The starting design was a 64-residue minibinder of three helices, set against a glutamine amidotransferase domain-containing protein from a Poribacteria bacterium.

Target sequence: MIWYVVTDSEENYKRSSGFYYHKLLFEQMAGDCCLILHYKQVNEKLFSEHQPWVICHSGGSAMYDDYDVLQDEEYHLLITQKDVPQIGFCGGHQIISTKFGSKIGPIRKLRDDDPDHNPGYNPDLYKEWGVYPVHIVKRDPIFDGLPDIIRVQEYHCWEVKELSDELILLASSDNCKVQAFVHKDKLIYGTQFHPEQSSNNYPHGFKILQNFFNLAKKYRH

Starting binder sequence: MTQEEKKEIAEEIIPTLGYMASAARKDKLDYEEVKELLRVYMSIFDKEGLYEQAASVQHLLFQL

Here is the predicted structure of the unmutated complex.
Amino acid sequence: MIWYVVTDSEENYKRSSGFYYHKLLFEQMAGDCCLILHYKQVNEKLFSEHQPWVICHSGGSAMYDDYDVLQDEEYHLLITQKDVPQIGFCGGHQIISTKFGSKIGPIRKLRDDDPDHNPGYNPDLYKEWGVYPVHIVKRDPIFDGLPDIIRVQEYHCWEVKELSDELILLASSDNCKVQAFVHKDKLIYGTQFHPEQSSNNYPHGFKILQNFFNLAKKYRH
Amino acid sequence: MTQEEKKEIAEEIIPTLGYMASAARKDKLDYEEVKELLRVYMSIFDKEGLYEQAASVQHLLFQL
């Protein structure tokens, strides 16, 4: 089975129906059942019983200071100790990076001449909000069949500030240095953009997900 | 209307949809009514060829 671990607050997890559409996408791409679970439900017993061959980690909109996702010990052990392919999107990318020693923080303060496409959300912060060019700075199997500049869905105001020596930079953009990474020794990826929210008009993220699931299948088998 | 004029109108609407989505998550607006409103705007923008703007509304819907 596939695990889709929701990294948002428990309140947002219980309320949101959006993760269901991501589950259906992952099932279609990977050809297997996907279970949605919250990071607070993660433990050794459940992992041993389910034996997921691949794990996806969601984004979220709750601020890290308002809940305990960065401090959850069982979730930390899933990321750092389990020999399983993993990918994190947006908040999941940031959380995974911290587990391997990276620092995260706001992109920057909003300037008077900056657009703000979502001013009801963190109104003092600069946001990447929409479809953006991202530069592949290091080729990796997840980018097979893609051009050097991809156009992907960005909905964030935080980023990875200092990428750990345990992680390898794969992609970058003008306003966000760390757009994608892979762990140097483990099949663990992060993307700041949302490949799980791709569309037929902007399909590069679909290709990245398909490449990742194909890579994860080979790792299992 | 030109495609650029349609884009400008959509870009003015999207911040308001963001405020409404935020308010719905805080129980300040009706959740199901805001969800339906977002679906309607997503459909309108997609039909008008405003695919970046439709994607932004879709993101609000996924977060709701």

The binder's first helix ran along the target loop from H117 to G120. Its R25, D27, Y31 and K35 reached the target's N12, R15, S17 and S61. Its third helix lay across the target's W129, V131, Y155, Q197, N201 and Y202, and ended beside the target's S16 and G18. All structures and binding effects described here were computed, and however credible they seem, none was measured.

The first mutant carried I44->L, in the binder's second helix, where the isoleucine had no lasting contact with the target. The change was predicted to be harmless and was not kept. Leucine made no lasting contact either, as might be expected of a swap between similar side chains away from the interface.

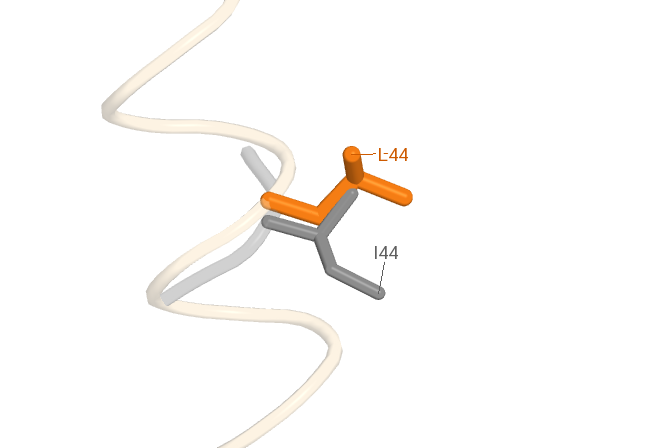
I44->L, with the old side chain in gray and the new in orange; target residues, blue in these close-ups, are too distant to appear. These views use one predicted model apiece and draw its polar contacts as dashes; only those that persist from model to model count as bonds in the text.

One mutant combined Y19->R, Y51->H and E52->N. Y19 had rested on the target's P119 and G120, Y51 on its N201, and E52 on its V131 and Y202. The mutant was inferior by the score to the parent sequence, the best design up to that point. The model could not place it reliably, so no new contacts could be read and no single change blamed.

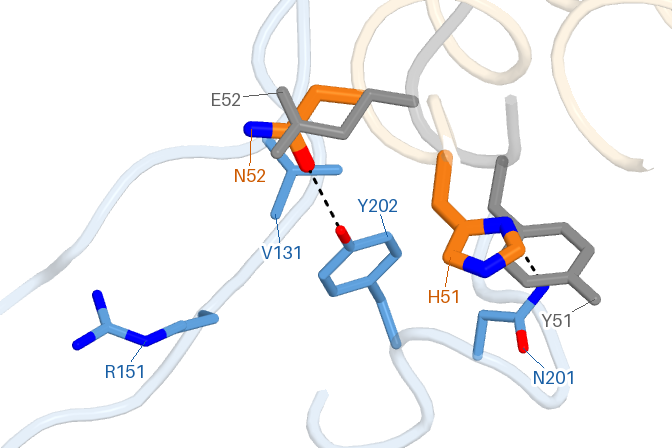
E52->N and Y51->H, with target residues V131, R151, N201 and Y202.

S22->N and A55->L altered two small residues. S22, in the first helix, had grazed the target's G120, while A55, in the third, had hydrogen-bonded through its backbone to the target's Y155. The pair was predicted to be helpful, and this mutant became the parent sequence. N22 bonded to the G120 backbone, and L55 kept the Y155 bond while settling against the target's S199 and Y202. Both longer side chains probably filled unused room, outweighing the loss of hydrogen bonds from R25 to target N12 and from K35 to target S17.

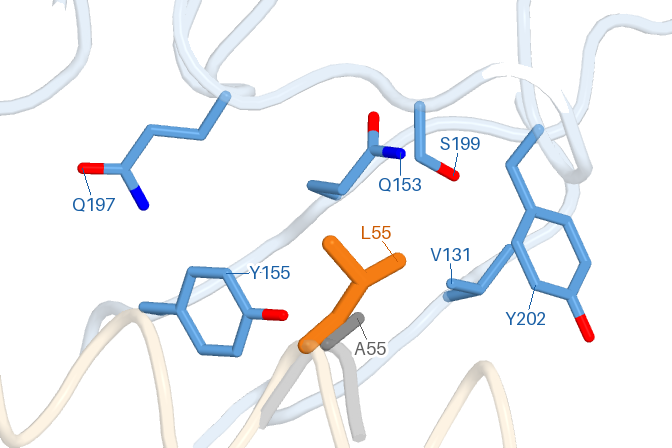
A55->L among target residues Q153, Y155, S199 and Y202.

N22->M, Y51->S and L55->I replaced the residues that met the target's G120 backbone, its N201, and its Y155, S199 and Y202, respectively. By the model, this mutant was far less likely to bind. M22 leaned on the target's G120 and Y121 without a hydrogen bond, S51 bonded to N201, and I55 touched Y155 and S199 but not Y202. New bonds from binder A24 and S56 did not compensate. Isoleucine branches nearer the backbone than leucine and may have fitted poorly, though the other changes could share the blame.

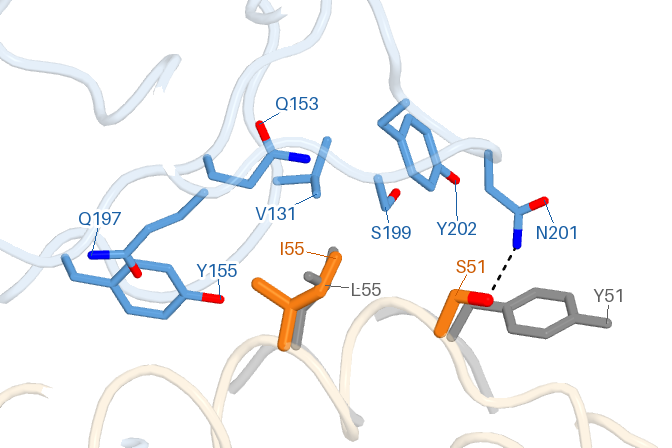
L55->I and Y51->S, with target residues Y155, S199, N201 and Y202.

Y19->N removed the ring that lay over the target's P119 and G120. The mutant was level with the parent sequence by the score and was set aside. Asparagine hydrogen-bonded to the G120 backbone, apparently a fair exchange for the ring's packing.

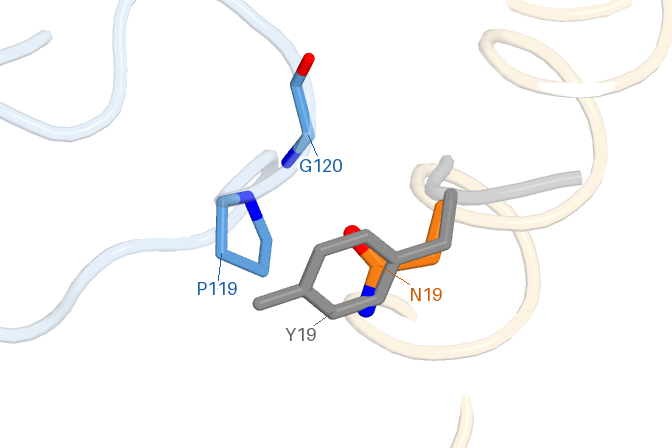
Y19->N beside target residues P119 and G120.

P15->L, K35->Y and L55->D were made together. P15 had sat against the target's P119, K35 had brushed its S17, and L55 had met its Y155, S199 and Y202. The combination was predicted to be very harmful. L15 extended to the target's H117, Y35 bonded to its Y21, and D55 bonded to its Q153 and S199 but gave up Y202. A likely cost was stripping water from a carboxylate where leucine had fitted, although that change was not isolated.

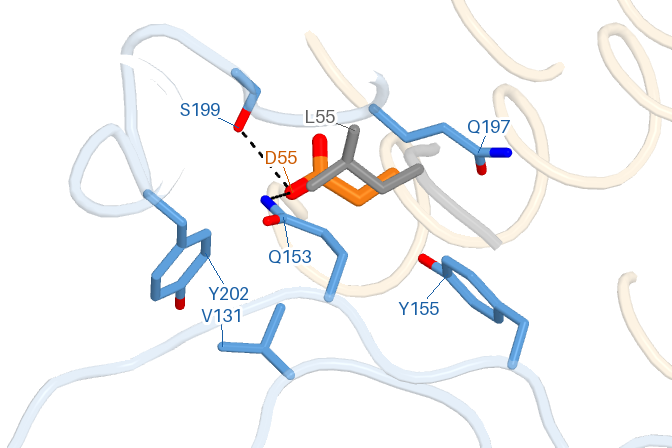
L55->D among target residues Q153, Y155, S199 and Y202.

L64->Q altered the binder's terminal residue, which only skimmed the target's R15 and S16. The mutant was inferior by the score. Glutamine skimmed the same residues, so the contacts did not explain the decline.

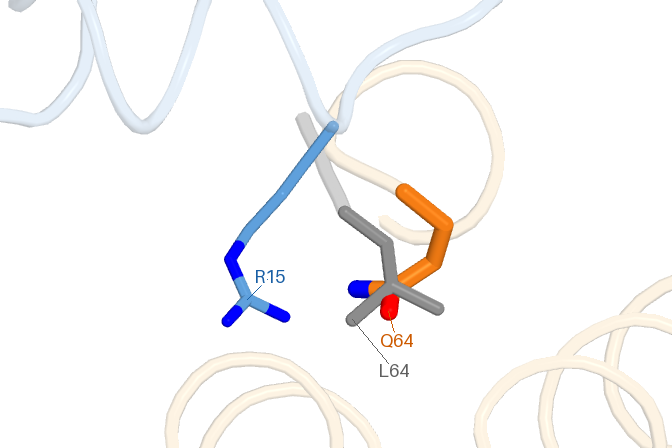
L64->Q near target residue R15.

Y51->H, now on its own, replaced the ring resting on the target's N201. It was predicted to be harmless, and the parent sequence stood. Histidine kept the packing and added a hydrogen bond to N201, suggesting that a smaller, more polar ring served equally well.

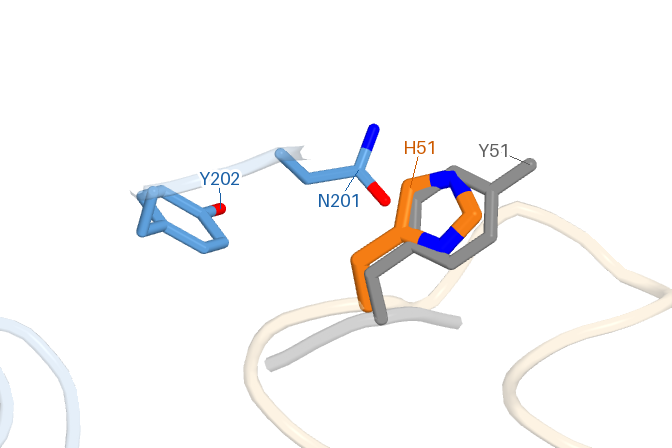
Y51->H with target residues N201 and Y202.

Y19->D was paired with Q63->T. The tyrosine had covered the target's P119 and G120, and the glutamine had lain loosely near its S16, G60 and S61. By the model, binding was about as likely as before, and neither change was retained. D19 bonded to the G120 backbone, while T63 stayed peripheral. The backbone bond to target S16 passed from binder F62 to L64, and D27 lost its salt bridge to target R15, hinting that this bridge was dispensable.

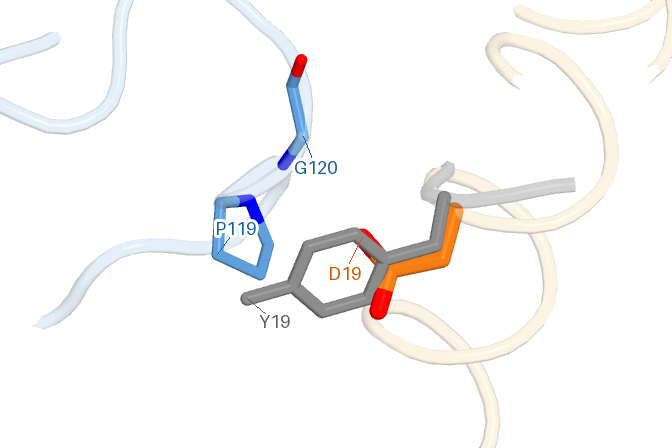
Y19->D beside target residues P119 and G120.

D27->N and F62->P changed the loop residue that formed that salt bridge and a ring near the end of the third helix. F62 had pressed against the target's G18, Y21 and Q197, with its backbone bonded to target S16. This mutant was far inferior by the score. N27 still hydrogen-bonded to R15 and P62 to S16, but the proline now lay against target N12, and L55 lost its hold on target Y155 and S199. The binder had shifted, perhaps because proline restricts the backbone and lacks an amide hydrogen.

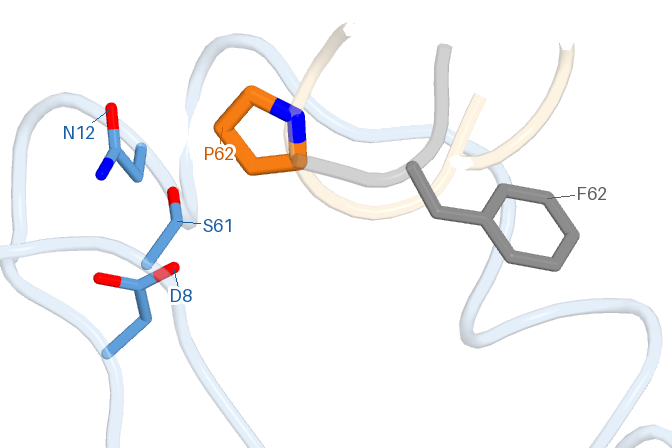
F62->P, with the old binder laid onto the new pose, near target residues D8, N12 and S61.

P15->A, Y19->R and R25->K all fell in the first helix, where the old residues met the target's P119, its P119 and G120, and its S61, respectively. The set was predicted to be harmless and was not adopted. A15 still touched P119, K25 still bonded to S61, and R19 made only glancing contact. Since Y19->R and Y51->H had each now been tolerated, E52->N became the main suspect in the earlier mutant containing all three.

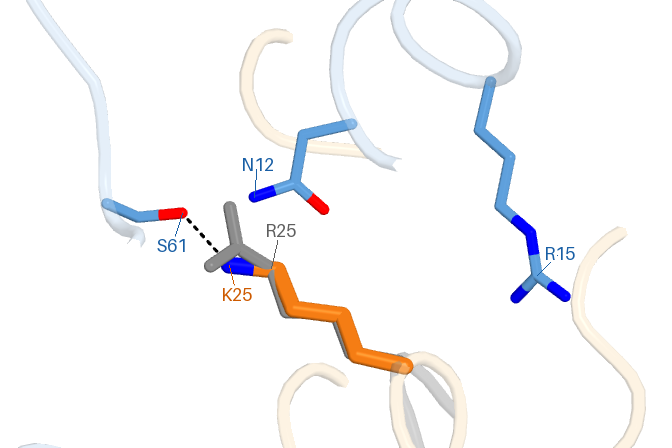
R25->K with target residues N12, R15 and S61.

Y19->W, F62->H and L64->Y put new rings at three sites. Y19 had lain on the target's P119 and G120, F62 had met its S16, G18, Y21 and Q197, and L64 had been at the fringe of its R15 and S16. The score did not separate this mutant from the parent sequence, which stayed. W19 scarcely reached G120. H62 kept most of the old contacts and gained backbone-to-backbone bonds with target S17 and G18, and Y64 also bonded to S17. Any benefit may have been offset by lost packing.

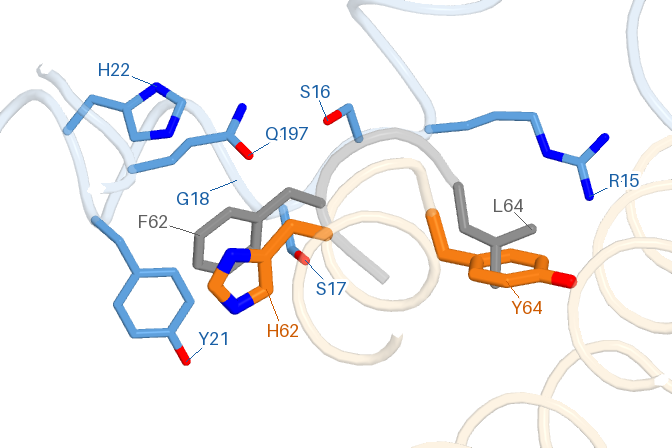
F62->H and L64->Y, with target residues R15, S16, S17, G18 and Y21.

F62->G removed the side chain that lay against the target's G18, Y21 and Q197, at a residue whose backbone bonded to target S16. By the model, the mutant was far more likely to bind, and it became the parent sequence. G62 bonded backbone to backbone with target S17 and G18. The backbones of its neighbors L61 and Q63 bonded to S17 and S16, and R25 regained target N12. Histidine had made the same backbone bonds to S17 and G18 without a net gain, so glycine's small size and flexibility probably mattered too, letting the whole segment settle against the target.

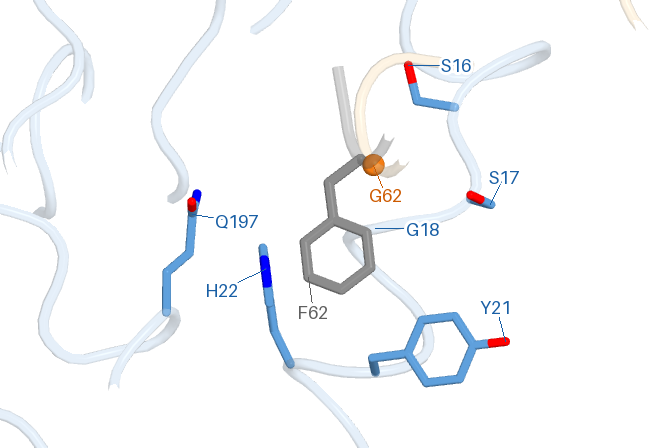
F62->G, with target residues S16, S17, G18, Y21 and Q197.

E11->N was combined with Y51->H. The glutamate, in the binder's first helix, had hydrogen-bonded to the target's H117, and the tyrosine had rested on its N201. The pair was predicted to be harmless and was not kept. N11 fell almost out of reach of H117, which binder P15 now touched, and H51 again bonded to N201. The glutamate's bond appeared to contribute little.

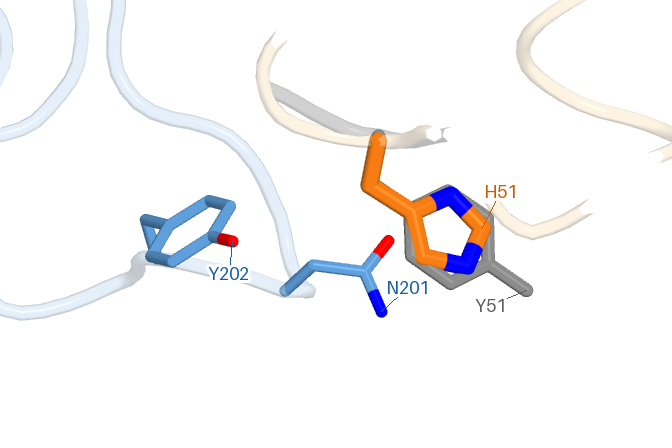
Y51->H beside target residues N201 and Y202.

Another mutant joined E11->N to R25->M and Y31->R. Binder E11 had bonded to the target's H117 and R25 to its N12 and S61, while Y31 had lain along target R15 and bonded to its backbone. This mutant was superior by the score and became the parent sequence. N11 and M25 made only light contact, and R31 lay against R15 despite their like charges. P15 again reached H117, but N22 lost its bond to target G120 and L64 its bonds to target S17. The contacts did not explain the gain. E11->N had just been part of a neutral pair, which pointed tentatively to the other two changes.

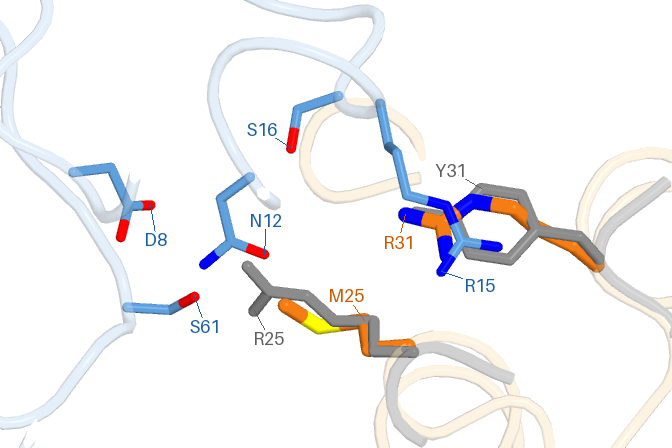
R25->M and Y31->R, with target residues N12, R15, S16 and S61.

E52->D, Q63->E and L64->Q followed. E52 had lain against the target's G130, V131 and Y202 and bonded to the V131 backbone. The Q63 backbone had bonded to target S16, and L64 had grazed target R15, S16 and S17. Together the changes were predicted to be harmful. Each new residue kept the old contacts, but the backbone bonds from S56 to target Y155 and from L61 to target S17 disappeared. The shorter aspartate may have tugged the helix out of place, though L64->Q had already been unfavorable alone.

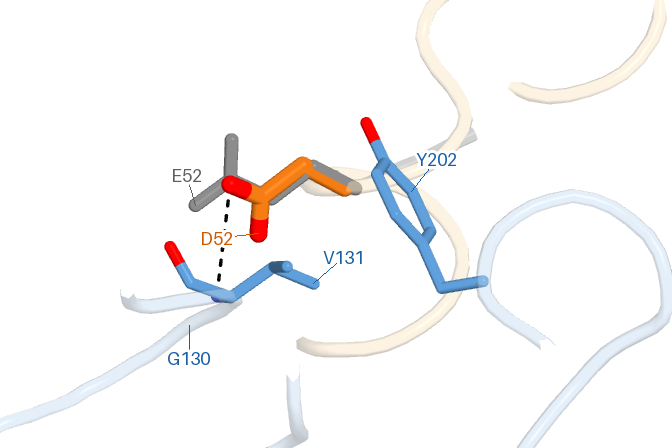
E52->D with target residues G130, V131 and Y202.

L61->Q changed a third-helix residue whose backbone bonded to the target's S17. By the model, binding was neither more nor less likely, and leucine was retained. Glutamine made the same bond, presumably because it did not depend on the side chain.

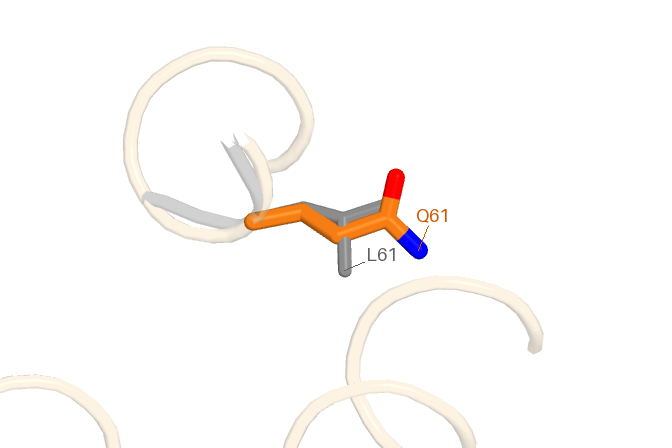
L61->Q, with no target residue near enough to be drawn.

N22->H and E52->Y introduced two rings. N22 had by now bonded to the target's N118 and nestled against its G120 and Y121, while E52 met its G130, V131 and Y202. The mutant was far inferior by the score, and the model found no dependable placement for it. Either ring may have been too bulky for its site.

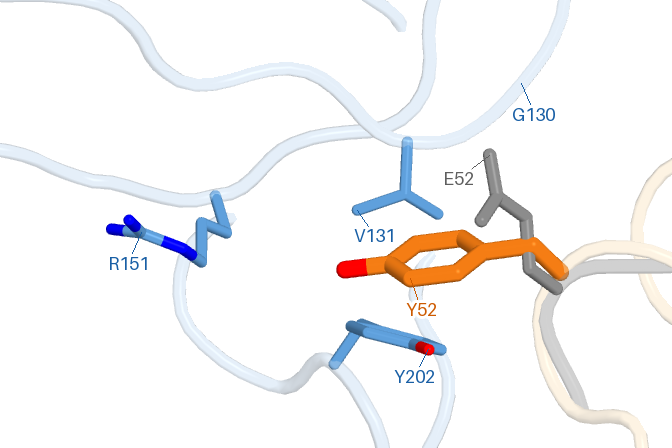
E52->Y, with the mutant laid onto the earlier design's pose, near target residues G130, V131, R151 and Y202.

The best design overall carried E11->N, S22->N, R25->M, Y31->R, A55->L and F62->G. It was far superior to the starting design by the score, and its interface was predicted with confidence.

Final binder sequence: MTQEEKKEIANEIIPTLGYMANAAMKDKLDREEVKELLRVYMSIFDKEGLYEQALSVQHLLGQL

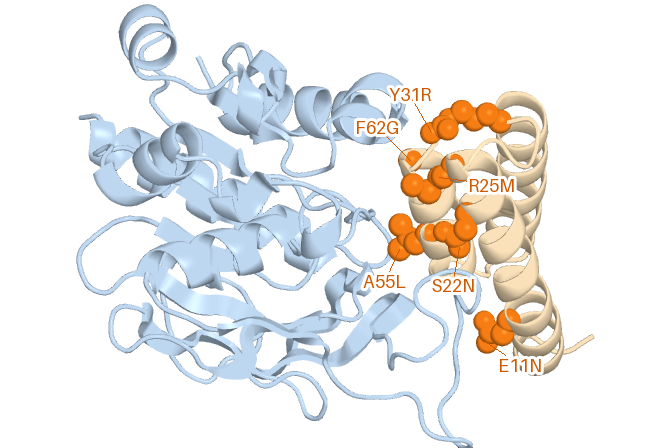
The final complex, with the target in pale blue, the binder in pale orange and the side chains that differ from the start as orange spheres.

Against this target, the predictions favored an interface carried mainly by the binder's third helix. The clearest preference was for glycine at position 62, letting the backbone of residues 61 to 63 bond to the target's S16, S17 and G18. They also favored leucine at 55 against the target's Q153, S199 and Y202, glutamate at 52 reaching the target's V131 backbone, and asparagine at 22 beside the target's N118, G120 and Y121. Every mutant that replaced one of these three fared worse, although always with other changes present. H59 lay against the target's W129 and Y155 and bonded to its Q197, but was never varied.

Position 19 accepted aromatic, polar and charged side chains, 51 took tyrosine or histidine, and 44 and 61 tolerated the substitutions tried. M25 and R31 were favored as part of a group, for unclear reasons. The predictions argued against glutamine at 64 and, less directly, against proline at 62, aspartate or isoleucine at 55, and rings at 22 or 52. Added hydrogen bonds were a poor guide by themselves, since several mutants that gained them were predicted to be much less likely to bind.